The target is a HEPN domain-containing protein from Butyrivibrio.

Target sequence: MKKNGFCTFYKNLYFGKTVKRHSLVKWKLYHGSGQFTIFCLVRAMNENDQLEIIHSAFLKQAYYREHPAYIYGIAGSYEEALDMVVDISNRACEAGMEGQLIEYLDKNA

Starting binder sequence: NEVADRLYSIMKEFAEEHVPSGVESKVFAIASRMSDEEFEKLLSMVSNGASVESVKAYVAKFFN

Modelled complex:
Amino acid sequence: MKKNGFCTFYKNLYFGKTVKRHSLVKWKLYHGSGQFTIFCLVRAMNENDQLEIIHSAFLKQAYYREHPAYIYGIAGSYEEALDMVVDISNRACEAGMEGQLIEYLDKNA
Amino acid sequence: NEVADRLYSIMKEFAEEHVPSGVESKVFAIASRMSDEEFEKLLSMVSNGASVESVKAYVAKFFN
């Protein structure tokens, strides 16, 4: 039986400071196992250059089996996910790429 | 991800041998009992081509 994971990971994946057991968390996300406190920064499904924050439980859907989510960051709370977006936004701005978060992240892959 | 898929397959087979239902949830429950070091060792065993029997013996230590 052919199997596809529900997501793939950015090479330089961001982890929130509260997130432990990085390999286990990634393995569970890959197999669509939602984790109560875990939120993901994902590439927007539309073609806009945007990060979206989703709760890990949303990964287990037929849509993501066909279109695996591309995860840039893993956070241990929604607030930590917001802080991560702010940090990325600041880095993109310093690089002259204000408002171009996905382009910034992909350039630094 | 070949290692991730292989590990899941072996753990699923192990759980199927030990519980009548709820196999997938049992797989994740077992993994969640592992420390970071224990889970990394398990991934390393699979990556290095450890036998199914060896992997199951390791996993059995965390089964309840």

Every structure here, and the effect of every mutation, is computed rather than measured.

The first round makes two mutations in the binder, p.Ala31Ile and p.Asp36Leu. Against the target, this variant is predicted to perform far worse than the starting design, which remains the incumbent. Ala31, on the binder's second helix, only grazes target Leu24 and Trp27, while Asp36, on its third, rests against target Arg21. The variant cannot be placed on the target with confidence. Isoleucine may be too bulky for position 31, but this round cannot separate the two mutations.

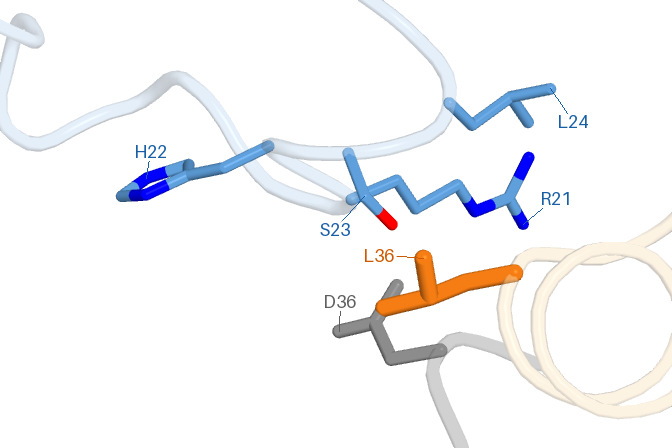
The p.Asp36Leu mutation, with the old side chain in gray, the new one in orange, and target Arg21, His22, Ser23 and Leu24 in blue. In every panel, a dashed line is a polar contact in that particular model; the text counts only contacts that most of the models share.

Next is p.Ser32Asp versus the incumbent, and the advantage in predicted binding goes to the variant. Ser32, on the binder's second helix, makes a backbone hydrogen bond to target Arg21 and a hydrogen bond to target Lys28. Aspartate keeps the first and turns the second into a salt bridge. Pairing a negative charge with the positive lysine is the likely source of the gain, and Asp32 is carried forward.

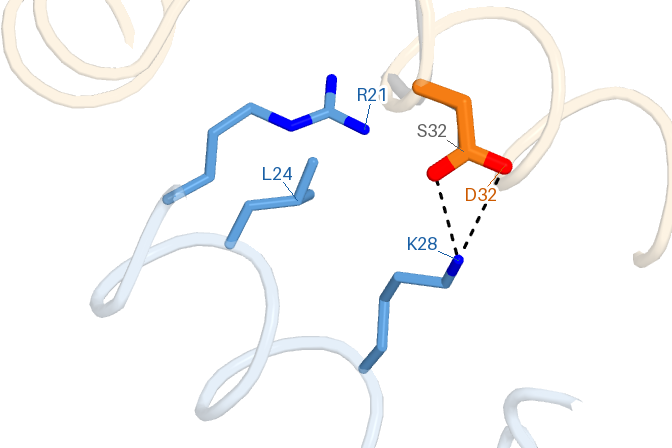
The p.Ser32Asp mutation beside target Arg21, Leu24 and Lys28.

The outcome of p.Met11Tyr with p.Ala31Leu is a large loss in predicted engagement of the target. Met11, on the binder's first helix, lies against target Trp27, and binder Ala31 brushes the same ring along with target Arg21 and Leu24. No reliable binding arrangement emerges for the variant, perhaps because larger side chains crowd the space that Trp27 occupies. Both mutations are dropped.

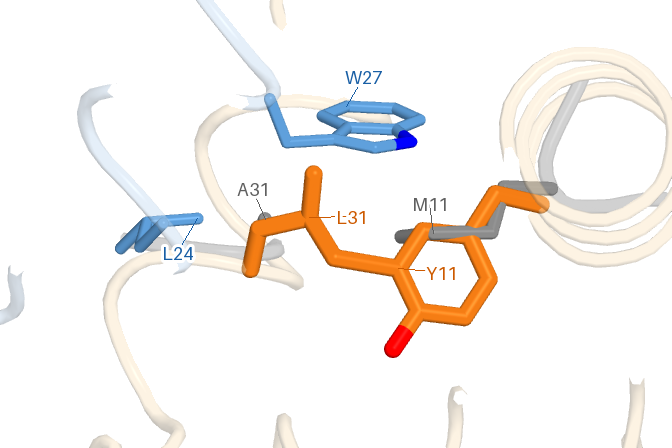
The p.Ala31Leu and p.Met11Tyr mutations with target Leu24 and Trp27.

Against the target, the p.Ala4Ile variant is predicted to perform far worse than the incumbent. Ala4, on the binder's first helix, touches target Tyr30 and makes backbone hydrogen bonds to target Trp27 and His31. Isoleucine keeps all of this and adds packing against Trp27 and His31, so the contacts do not explain the loss. One possibility is that its branch next to the backbone fits this helical site poorly.

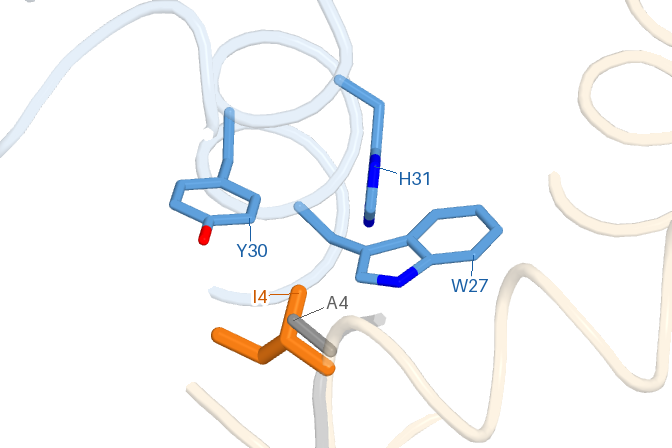
The p.Ala4Ile mutation among target Trp27, Tyr30 and His31.

With p.Met11Gln versus the incumbent, predicted binding favors the incumbent by a wide margin. The binder's methionine offers target Trp27 a flexible, nonpolar surface. Glutamine has a similar length but ends in a polar amide, and with it the binder's placement becomes uncertain. This suggests that the contact depends on hydrophobic character.

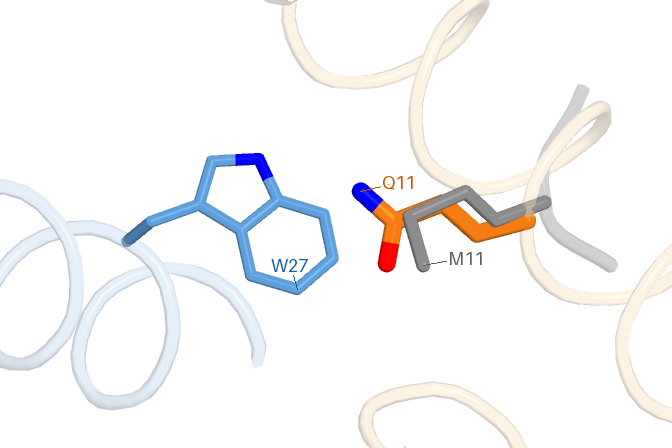
The p.Met11Gln mutation next to target Trp27.

For p.Leu7Glu with p.Asp32Asn, the computed outcome is a large loss of engagement. Binder Leu7 is another nonpolar neighbor of target Trp27, and glutamate puts a charge in its place. Asparagine, meanwhile, removes the charge that binder Asp32 offers target Lys28. Either could hurt, and the variant yields no trustworthy complex to inspect.

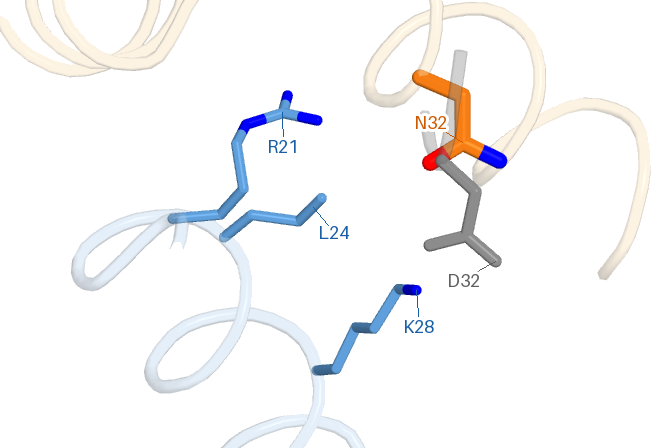
The p.Asp32Asn mutation with target Arg21, Leu24 and Lys28.

The p.Phe39Trp variant is expected to perform far worse against the target than the incumbent. Phe39, on the binder's third helix, sits against target Ser23, Leu24 and Trp27. Tryptophan still touches the last two and now hydrogen bonds to Ser23. Elsewhere, binder Asp36 gains a salt bridge to target Arg21, while binder Asn1 loses its backbone hydrogen bond to target Tyr30. The larger ring may nudge the whole binder out of its preferred fit, though the contacts alone do not account for so large a drop.

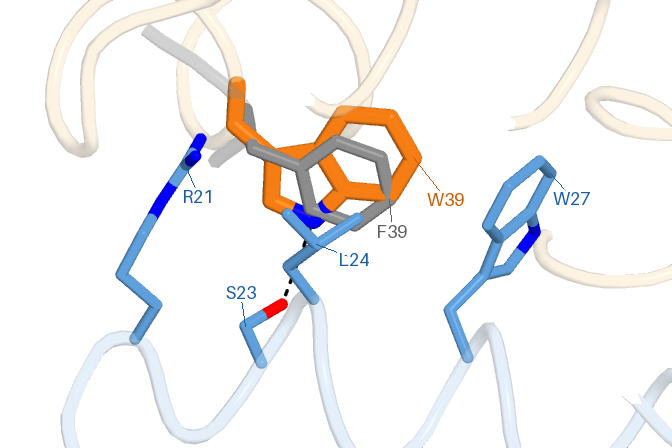
The p.Phe39Trp mutation beside target Arg21, Ser23, Leu24 and Trp27.

Setting p.Asn1Ser and p.Asp32Ser against the incumbent gives the incumbent a large advantage in modelled binding. At the binder's N-terminus, serine keeps the backbone hydrogen bond to target Tyr30 but loses asparagine's packing against it. At binder position 32, serine keeps the backbone bond to target Arg21 but gives up the salt bridge to target Lys28. Since aspartate beat serine there in the second round, the missing charge probably explains at least part of the loss.

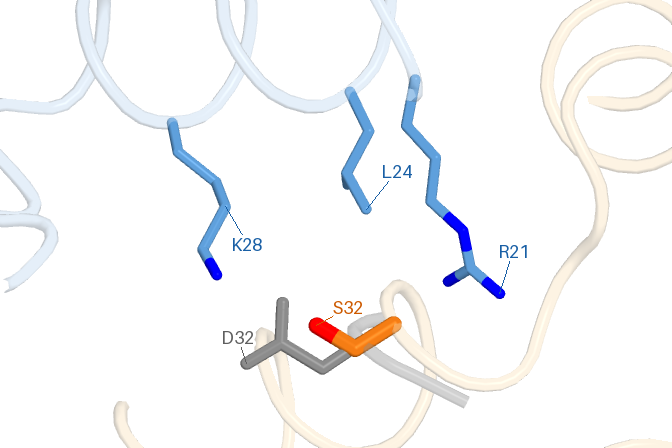
The p.Asp32Ser mutation near target Arg21, Leu24 and Lys28.

The predicted outcome of p.Asp5Gln with p.Phe28Gln is a steep fall in engagement. Binder Asp5 touches and hydrogen bonds to target Tyr30, whereas glutamine bonds to the backbone of target Lys3. Binder Phe28 spreads across target Trp27, Lys28, His31 and Ser33, whereas its replacement only just reaches Ser33. A new salt bridge from binder Asp36 to target Arg21 does not compensate. Losing the broad aromatic contact is a plausible cause, but neither mutation is tested alone.

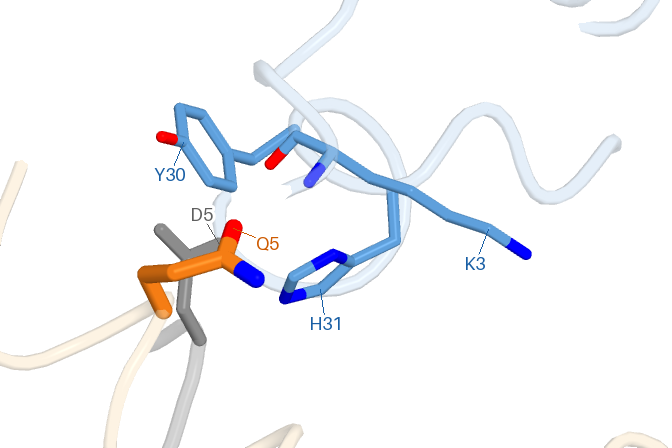
The p.Asp5Gln mutation with target Lys3, Tyr30 and His31.

Against the target, the variant carrying p.Asn1Ser and p.Ala4Trp is predicted to perform better than the incumbent. Binder Ser1 again retains only the backbone hydrogen bond to target Tyr30. Binder Trp4 preserves alanine's backbone bonds and extends its packing from target Tyr30 to Phe9, Lys26 and Trp27 as well. A broad, flat ring may cover this largely aromatic patch in a way isoleucine cannot, although the gain belongs to the pair. Both mutations join Asp32 in the new incumbent.

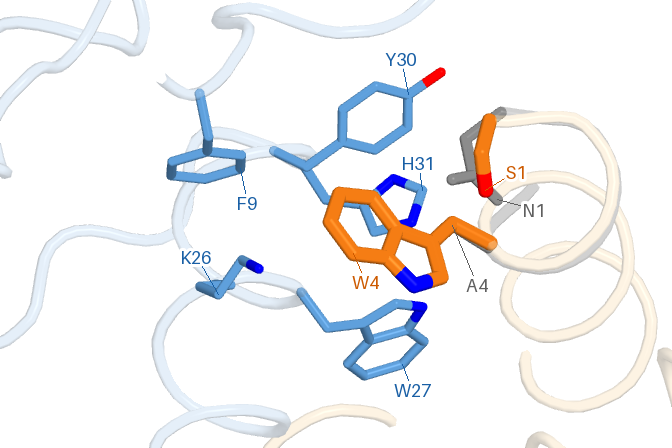
The p.Ala4Trp and p.Asn1Ser mutations with target Phe9, Lys26, Trp27, Tyr30 and His31.

In the comparison of p.Asp5Leu and p.Leu7Ile with the incumbent, the predicted binding advantage goes to the incumbent. Binder Leu5 still touches target Tyr30 but cannot supply aspartate's hydrogen bond. Binder Ile7 stays against target Trp27, while binder Val27 loses touch with that ring. The cost could come from the missing bond, altered packing around the tryptophan, or both.

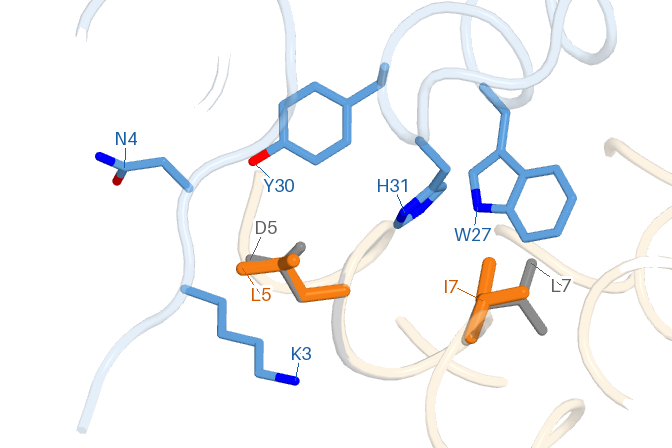
The p.Asp5Leu and p.Leu7Ile mutations with target Lys3, Asn4, Trp27, Tyr30 and His31.

The outcome of p.Phe39Arg for modelled engagement is a large loss. The binder adopts a different pose, in which position 39 leaves target Ser23, Leu24 and Trp27. The arginine instead lies against target Asn4, hydrogen bonding to its backbone and to target Tyr30. A charged side chain appears ill suited to the mostly nonpolar patch that phenylalanine covers.

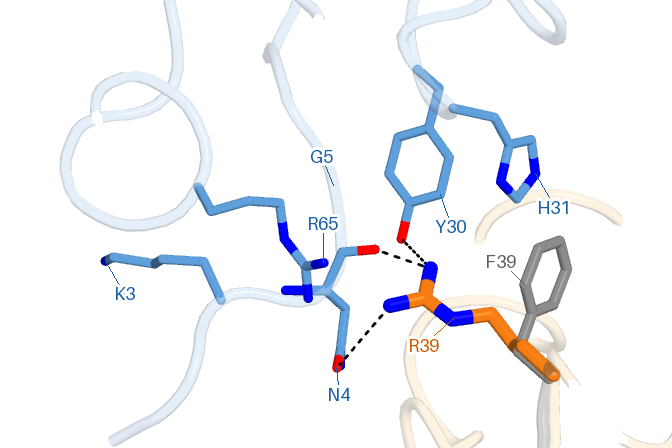
The p.Phe39Arg mutation, with the old binder laid onto the new pose, near target Lys3, Asn4, Gly5, Tyr30, His31 and Arg65.

On its own, p.Asp36Leu is predicted to perform about on par with the incumbent, so Asp36 stays. Both side chains rest against target Arg21, and aspartate's charge seems to add little there. The result also points to p.Ala31Ile as the likelier problem in the first round, though the binder has changed since then.

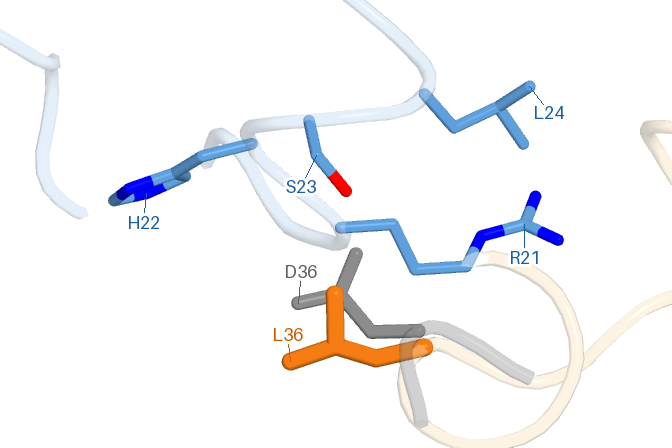
The p.Asp36Leu mutation alongside target Arg21, His22, Ser23 and Leu24.

For p.Phe39Met versus the incumbent, predicted binding is roughly a tie, and Phe39 is retained. Methionine covers the same target residues, Ser23, Leu24 and Trp27, while binder Asp36 picks up contact with target His22 and hydrogen bonds to the backbone of His22 and Ser23. Position 39 apparently needs a nonpolar side chain of suitable size more than it needs a ring.

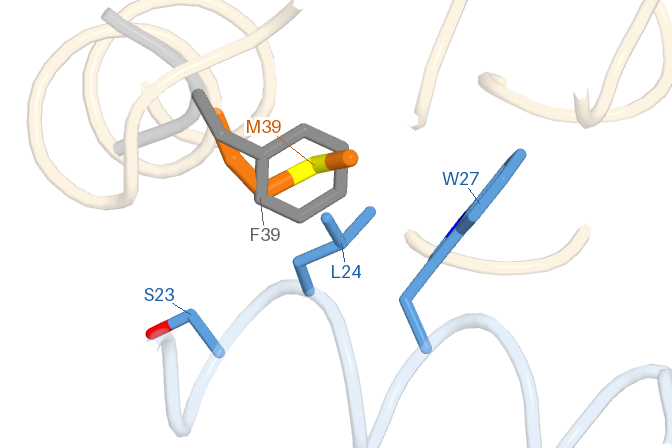
The p.Phe39Met mutation with target Ser23, Leu24 and Trp27.

The computed outcome of p.Tyr8Gln is a large loss of engagement. Tyr8, on the binder's first helix, lies against target Trp27 and His31. Glutamine reaches both too, so no lost partner explains the drop. A slim, polar amide is probably a poor substitute for tyrosine's broad face against these rings.

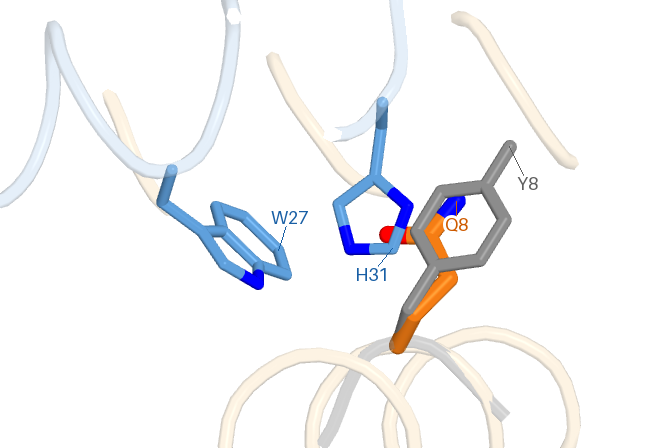
The p.Tyr8Gln mutation next to target Trp27 and His31.

Against the target, the p.Asp36Glu variant is predicted to perform better than the incumbent. Binder Asp36 only leans on target Arg21. Glutamate, one carbon longer, touches target Arg21, His22 and Ser23, hydrogen bonds to the backbone of His22, Ser23 and Leu24, and makes a further bond to Ser23. His22 begins a target helix, and the exposed backbone NH groups at a helix's start are natural partners for a carboxylate. The extra reach likely lets glutamate cap that helix, and Glu36 is carried forward.

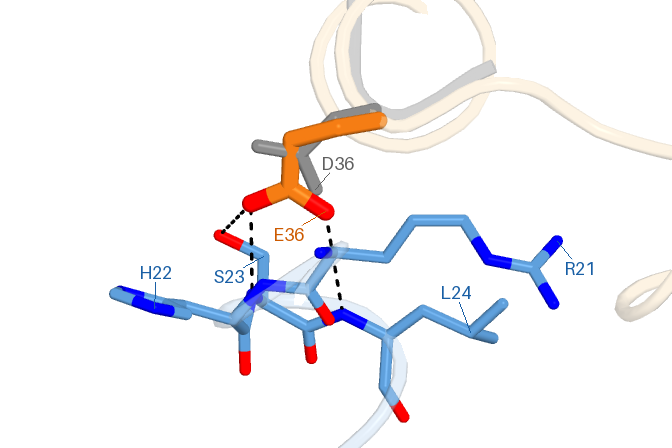
The p.Asp36Glu mutation beside target Arg21, His22, Ser23 and Leu24.

Comparing p.Met11Ile and p.Ser25Asp with the incumbent gives about a tie in predicted binding, so neither is kept. Binder Ile11 meets target Trp27 as methionine does, in keeping with a preference for nonpolar side chains there. Binder position 25 makes no consistent contact with the target as either serine or aspartate.

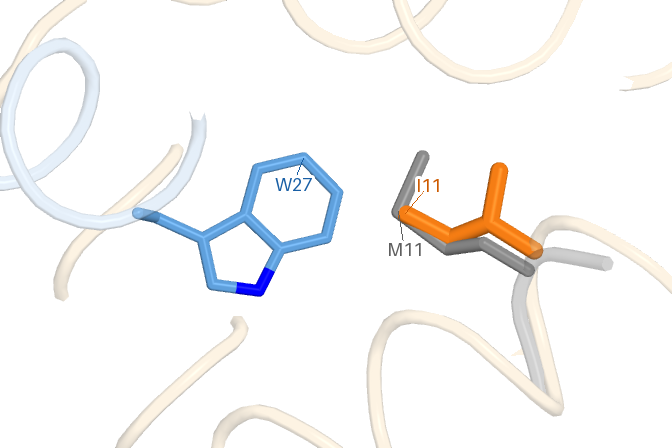
The p.Met11Ile mutation with target Trp27.

The best design overall carries p.Asn1Ser, p.Ala4Trp, p.Ser32Asp and p.Asp36Glu. It is predicted to engage the target far better than the starting design, through a confidently modelled interface.

Final binder sequence: SEVWDRLYSIMKEFAEEHVPSGVESKVFAIADRMSEEEFEKLLSMVSNGASVESVKAYVAKFFN

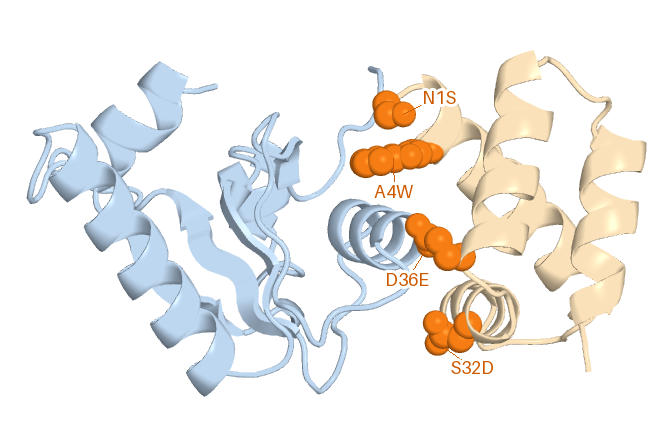
The whole final complex, with the target in pale blue, the binder in pale orange and the side chains that differ from the start as orange spheres.

The predictions favor a binder that surrounds target Trp27 with well-fitted nonpolar and aromatic side chains. On the binder, that means leucine at position 7, tyrosine at 8, methionine or isoleucine at 11, phenylalanine at 28, and phenylalanine or methionine at 39. Tryptophan at 4 extends this surface to target Phe9 and Lys26. The evidence for Trp4, Leu7 and Phe28 comes from paired mutations and is less direct.

Around that core, they favor well-placed acidic residues: binder Asp32 to pair with target Lys28, and binder Glu36 to reach the target backbone from His22 to Leu24. Binder Asp5, which hydrogen bonds to target Tyr30, also looks worth keeping. They disfavor glutamine at binder positions 8 and 11, arginine or tryptophan at 39, isoleucine at 4, and probably bulky replacements for Ala31. Added contacts alone do not ensure better predicted binding, which seems to depend on each side chain matching its site in shape, reach and polarity.